Tuning a nanobody against methylglyoxal synthase

This site on bacterial methylglyoxal synthase poses a problem of mixed chemistry. Its helices expose small alanines beside larger hydrophobic side chains, with a loop on one flank and charged groups around the rim. A binder, here a 122-residue nanobody, has to cover that uneven surface without burying polar groups that lack partners.

Target sequence: MKIAIIAHDGTKDRLRGFIQSKLDVISNHTIVCTKSTSKIVKEFDLDVTAVESGPLGGDAQIAAQIVSNEIEAVLFLRDPLGKHPHEPDINMLLRLCDVYQVPLATNFKTAEILLNHFKSL

Starting nanobody: QLQLVESGGGLVQPGGSLRLSCEASGFTYNILLSGWYRQAPGKQRELVAFIVSDRIAAYADSVKGRFTISRDNAKNTVYLQMNSLRPEDTAIYYCATIVKPYGYGGEYYSYWGKGTPVTVSS

This is the structural model for those sequences.
Amino acid sequence: MKIAIIAHDGTKDRLRGFIQSKLDVISNHTIVCTKSTSKIVKEFDLDVTAVESGPLGGDAQIAAQIVSNEIEAVLFLRDPLGKHPHEPDINMLLRLCDVYQVPLATNFKTAEILLNHFKSL
Amino acid sequence: QLQLVESGGGLVQPGGSLRLSCEASGFTYNILLSGWYRQAPGKQRELVAFIVSDRIAAYADSVKGRFTISRDNAKNTVYLQMNSLRPEDTAIYYCATIVKPYGYGGEYYSYWGKGTPVTVSS
């Protein structure tokens, strides 16, 4: 099963530190992420699949993987003070994760709790 | 191969309505997601709406409240109901799908129709 990571540009330094602190858990999973996020994730020698901006866009590709039961958690790491014109549709992600019962973290603290759970498995 | 055929485009006055259809044919696939994209002259192709599992839809901000995407699984057809049309909606509308024919761990494929033109003009 895979972990999806979607991170805003304003969170990249925090994301780098977060991945370092949870590398022992994250390294046991395949990471699916947006192309911009993949630049950070690839620094850590992880198994990464970057969803492309191809014909359907990254949001649609992540949605398809949630529907196909390939995503065990979504980390949507937002800059709460930032204003981004191309922000993924959080309401769509919320509905998908609710319907398919996929854990969703929208901040680093919740993501930490979720990954600590995976570590204990 | 999955083939997508759009229909229902045309010329319509501002404030009017159109219903676009996208029929999928060919070898049967497990369709995960269907969507509508549009491209106006001189602009990049953009998402209009997509639907997942026939119940969960996402829309571009510019069309929320005016457009509704839906799916008829029996006809293998995806619809875009476009109401309160504006000149800014003038574009070629493309149907697209994501399929996963081989189950868990298999590859994802995307397919596109050839497009149906929509003109909103007095």

Every structure and binding verdict here is a computed prediction, not a measurement. Residues are numbered sequentially along each chain, rather than by an antibody scheme. All substitutions are in the nanobody, and each mutant is built from and compared with the current lead, the best design so far.

Mutant 1. Threonine in place of Ile98, in CDR3, is predicted to be damaging. The isoleucine lies against the target's Leu56, Ala60, Gln61 and Ala64, whereas the mutant cannot be placed reliably. A hydroxyl probably suits this largely nonpolar patch poorly. The starting design remains the current lead.

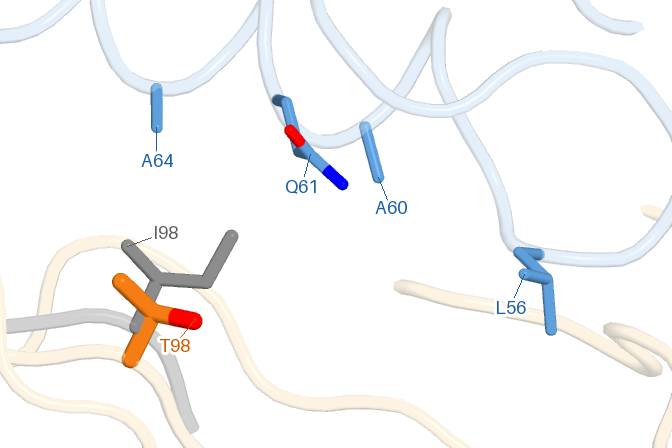
Threonine (orange) in place of Ile98 (gray), with target residues Leu56, Ala60, Gln61 and Ala64 in blue. Here and below, any dashes link polar atoms that lie close in one sampled model; the text goes by what most predictions agree on, which may be fewer bonds.

Mutant 2. Leucine in place of Tyr59 (CDR2), together with glycine in place of Tyr108 (CDR3), is predicted to be damaging. Tyr59 only grazes target Asp89, but Tyr108 covers the target's Ala64, Gln65 and Glu70 and hydrogen-bonds to its Ser68 and Glu70. No dependable pose emerges. Losing the Tyr108 side chain is the likelier cause, though the pair does not isolate it.

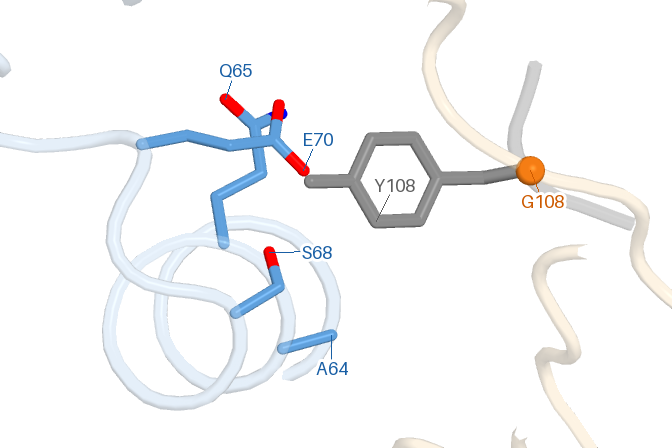
Glycine in place of Tyr108, beside target Ala64, Gln65, Ser68 and Glu70.

Mutant 3. With methionine in place of Ala58 (CDR2) and isoleucine in place of Ser110 (CDR3), the predicted effect is advantageous. Position 58 now reaches target Leu96 as well as Met92. Ile110 rests on target Gly57 and Gln61, where serine merely brushed Leu56. The nanobody also shifts: its Leu33 moves from target Ala60 to Ala63 and Ala64, its Gln44 meets target Pro55, and its Tyr37 releases target Leu56. Longer nonpolar side chains plausibly fill empty space, and both are carried forward.

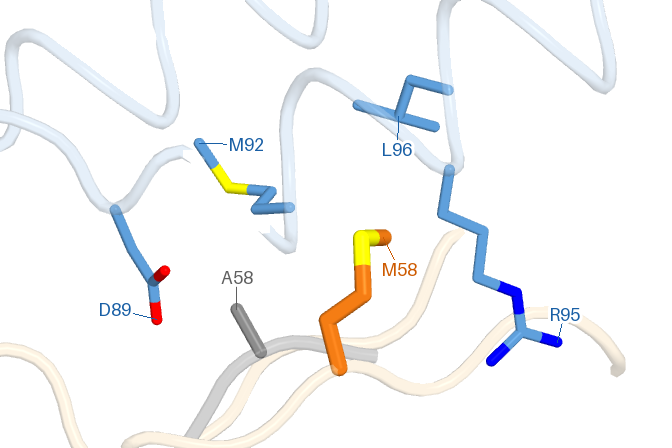
Methionine in place of Ala58, with target Asp89, Met92, Arg95 and Leu96.

Mutant 4. Tyrosine in place of Val52 and histidine in place of Tyr59, both in CDR2, are predicted to be severely damaging. Val52 sits against target Val67, while Tyr59 hardly reaches target Asp89. The mutant has no convincing bound arrangement. A ring may be too bulky for the valine's space, although the histidine could contribute.

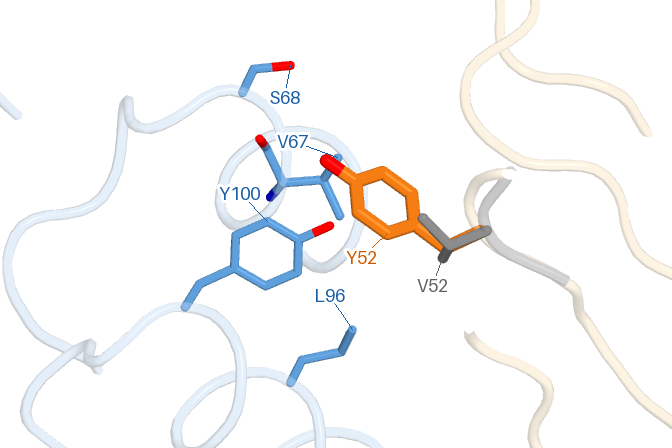
Tyrosine in place of Val52, laid onto the earlier design's pose near target Val67, Ser68, Leu96 and Tyr100.

Mutant 5. Combining lysine in place of Leu32 (CDR1) with tyrosine in place of Lys100 (CDR3) is predicted to be highly damaging. In the current lead, Leu32 touches target Ala64 and Lys100 forms a salt bridge with target Glu70. The mutant's placement is uncertain, so either putting a charge on a nonpolar surface or removing the ion pair could be responsible.

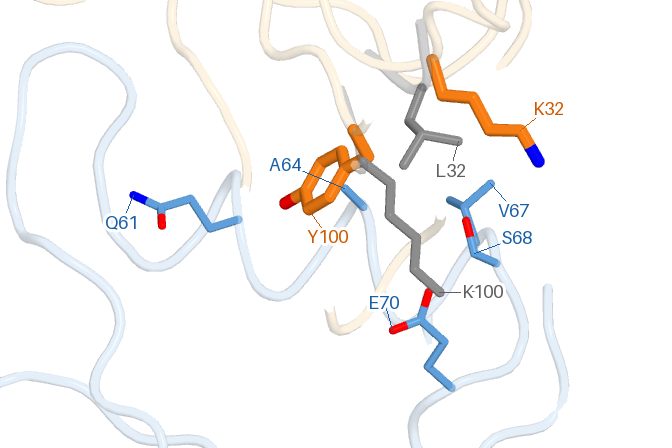
Tyrosine in place of Lys100 and lysine in place of Leu32, with target Gln61, Ala64, Val67, Ser68 and Glu70.

Mutant 6. Phenylalanine in place of Tyr108 is predicted to be tolerated, with essentially no change. The hydrogen bonds to target Ser68 and Glu70 disappear, but the ring still lies across target Ala64, Gln65 and Glu70, and the backbone bond to target Gln61 survives. The hydroxyl therefore seems to add little, perhaps because its bonds only replace those to water. The current lead keeps tyrosine.

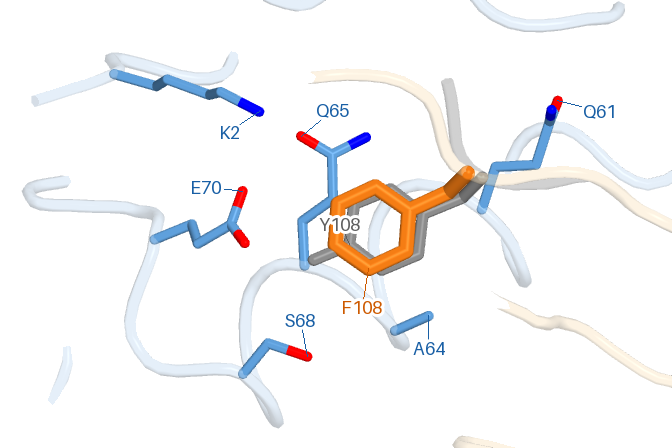
Phenylalanine in place of Tyr108, among target Lys2, Gln61, Ala64, Gln65, Ser68 and Glu70.

Mutant 7. For glutamine in place of Lys100, the predicted effect is damaging. The salt bridge to target Glu70 becomes a hydrogen bond, and nanobody Tyr108 loses its backbone bond to target Gln61. Nanobody Tyr104 and Gly105 pick up contacts with Glu70, apparently without compensating. The cost may come from the missing charge or from a rearranged CDR3.

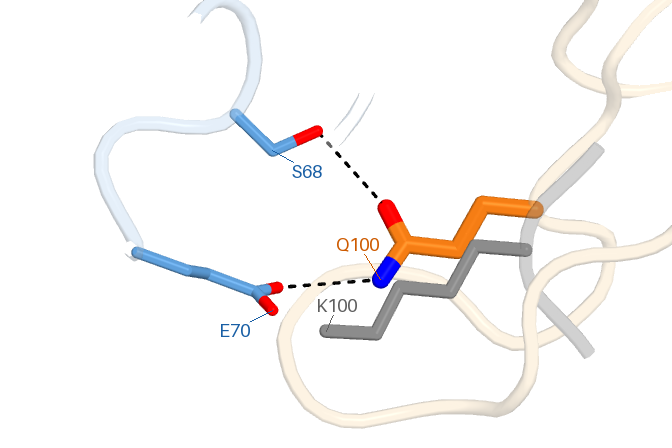
Glutamine in place of Lys100, near target Ser68 and Glu70.

Mutant 8. Histidine in place of Tyr108 is predicted to be tolerated, about level with the current lead. The smaller ring retains contact with target Ala64 and Gln65 and a hydrogen bond to Glu70, while giving up the bonds to Gln61 and Ser68. As with phenylalanine, a flat ring appears sufficient. Tyrosine stays.

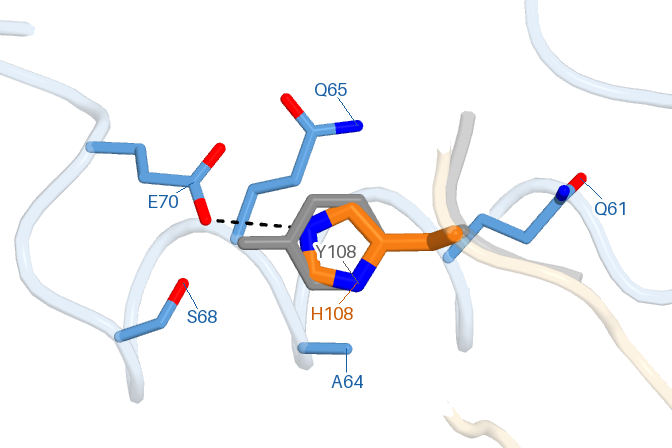
Histidine in place of Tyr108, with target Gln61, Ala64, Gln65, Ser68 and Glu70.

Mutant 9. Serine in place of Tyr29, in CDR1, is predicted to be advantageous. Neither residue contacts the target consistently, and the nanobody actually loses its Leu32 contact with target Ala64 and its Lys100 salt bridge with target Glu70. The contacts do not explain the gain. This mutant becomes the current lead.

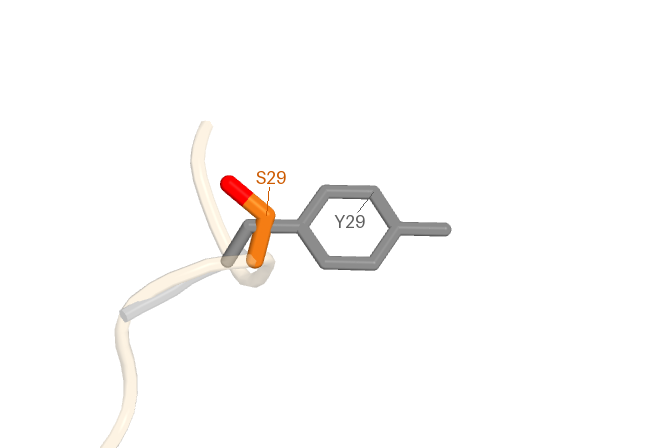
Serine in place of Tyr29, with no target residue close enough to draw.

Mutant 10. Putting asparagine in place of Tyr108 is predicted to be damaging. The short amide only skims target Ala64, Gln65 and Glu70, and the tyrosine's hydrogen bonds are gone. The nanobody's Leu32 and Lys100 contacts return without rescuing it. Given the phenylalanine and histidine results, this suggests that a ring's broad surface matters more here than polarity.

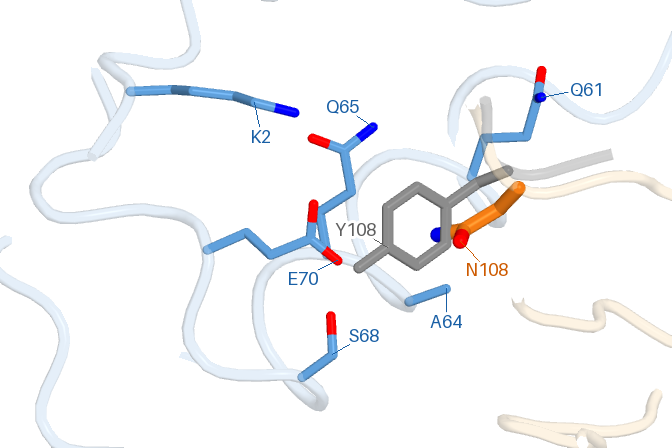
Asparagine in place of Tyr108, alongside target Lys2, Gln61, Ala64, Gln65, Ser68 and Glu70.

Mutant 11. Tyrosine in place of Phe50 (CDR2) plus histidine in place of Tyr108 is predicted to be damaging. Position 50 extends its reach from target Ala60 to include Ala63 and Met92. His108, however, holds only target Gln65 and a hydrogen bond to Glu70, missing the Ala64 contact it made in mutant 8. That thinner coverage may matter, but histidine was tolerated in the earlier background, so neither substitution can be singled out.

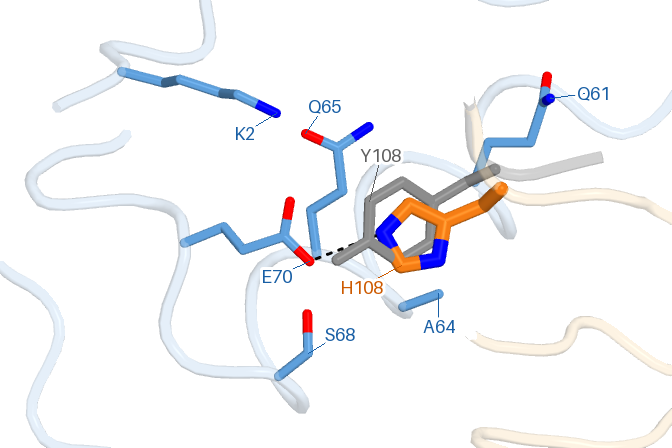
Histidine in place of Tyr108, shown with target Lys2, Gln61, Ala64, Gln65, Ser68 and Glu70.

Mutant 12. Aspartate in place of Ala57 (CDR2) and glutamine in place of Ile110 are together predicted to be damaging. Where alanine had no lasting contact, Asp57 gains a salt bridge and a backbone hydrogen bond with target Arg95. Position 110 trades target Gly57 and Gln61 for Leu56. The pose shifts, and the nanobody's Gln44 and Met58 lose target Pro55 and Leu96, respectively. Much of mutant 3's arrangement is undone, which may outweigh the new ion pair.

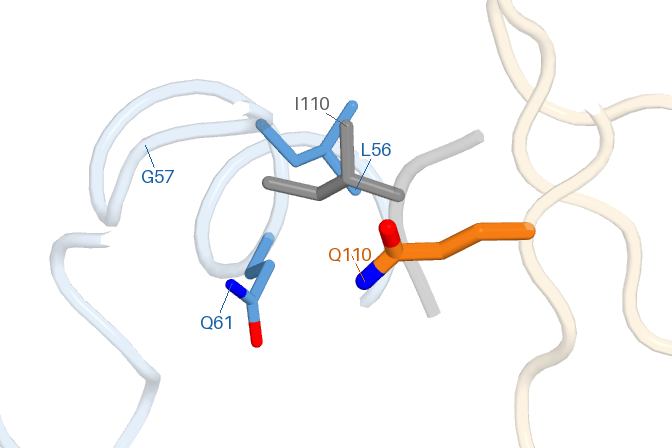
Glutamine in place of Ile110, beside target Leu56, Gly57 and Gln61.

Mutant 13. Tryptophan in place of Phe50, asparagine in place of Ser53 (CDR2) and valine in place of Ile98 are jointly predicted to be advantageous. Phenylalanine touched only target Ala60, while the larger indole also spans Asp59, Ala63 and Met92. Asn53 hydrogen-bonds to target Tyr100, where serine had no stable partner. Val98 drops target Gln61 but keeps Ala60 and Ala64, and unlike the similarly shaped threonine it is nonpolar. The contributions cannot be separated, and all three are carried forward.

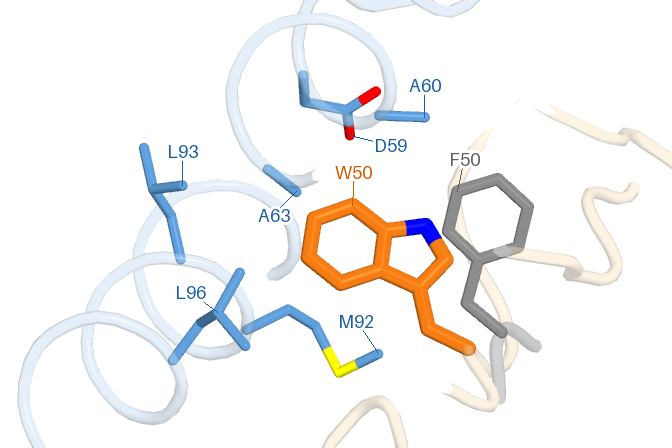
Tryptophan in place of Phe50, with target Asp59, Ala60, Ala63, Met92, Leu93 and Leu96.

Mutant 14. Valine in place of Leu32 is predicted to be advantageous and joins the current lead. Both side chains lie against target Ala64 and Val67, so the contacts offer no clear reason. The shorter, less flexible valine may simply fit more easily.

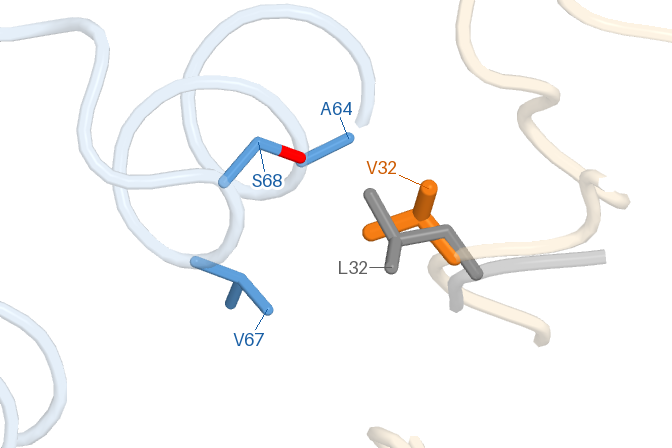
Valine in place of Leu32, near target Ala64, Val67 and Ser68.

Mutant 15. Pairing tyrosine in place of Trp50 with alanine in place of Val52 is predicted to be advantageous. Tyr50 keeps target Ala63 and Met92 and exchanges Asp59 and Ala60 for Leu96, while Ala52 still touches target Val67. The nanobody's framework residues Leu47 and Tyr37 take over target Asp59 and Ala60, and its Leu33 regains target Ala64. Less bulk in CDR2 may let these neighbors settle closer. Both substitutions are kept.

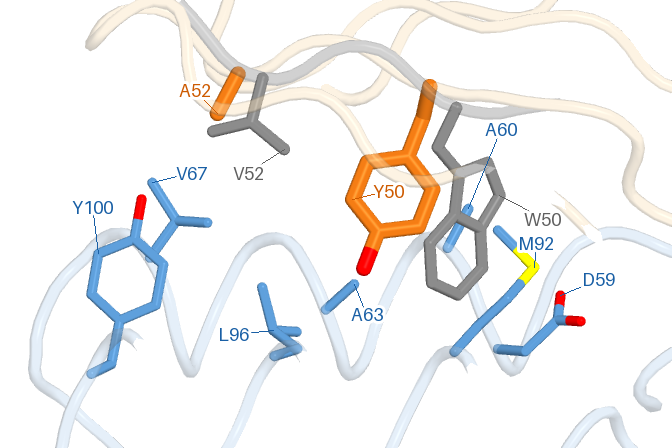
Tyrosine in place of Trp50 and alanine in place of Val52, with target Asp59, Ala60, Ala63, Val67, Met92, Leu96 and Tyr100.

Mutant 15 is the best design overall, predicted to be far better than the start and with a confidently modeled interface. It carries Ser29, Val32, Tyr50, Ala52, Asn53, Met58, Val98 and Ile110.

Final nanobody: QLQLVESGGGLVQPGGSLRLSCEASGFTSNIVLSGWYRQAPGKQRELVAYIANDRIAMYADSVKGRFTISRDNAKNTVYLQMNSLRPEDTAIYYCATVVKPYGYGGEYYIYWGKGTPVTVSS

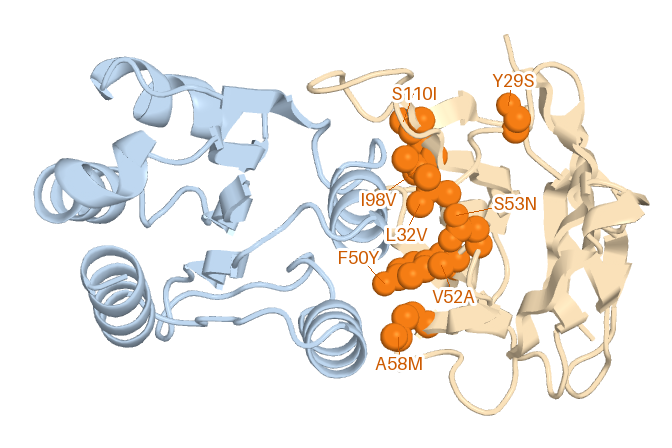
The final complex, with the target in pale blue, the nanobody in pale orange and side chains that differ from the start as orange spheres.

For this target, the predictions favor compact nonpolar side chains at nanobody positions 32, 52 and 98, over the target's Ala60, Ala64 and Val67. They favor an aromatic at 50 and methionine at 58 against the helix bearing target Met92 and Leu96. The target's Pro55 to Gly57 loop is covered by nanobody Ile110 and framework residues including Trp112. Position 108 does best with a ring, and serine is preferred to tyrosine at 29 for reasons that remain unclear.

Polar contacts at the rim are a less dependable guide. In the final model, nanobody Asp54 rather than Asn53 bonds to target Tyr100, and nanobody Asp61 pairs with target Arg95 while sitting near the like charge of target Asp89. Lysine is favored over glutamine at nanobody position 100, even though its salt bridge does not persist.

The predictions argue against a polar side chain at 98 and against removing the ring at 108. More tentatively, since the evidence comes from paired substitutions, they also disfavor bulk at 52, charge at 32 and a polar replacement at 110.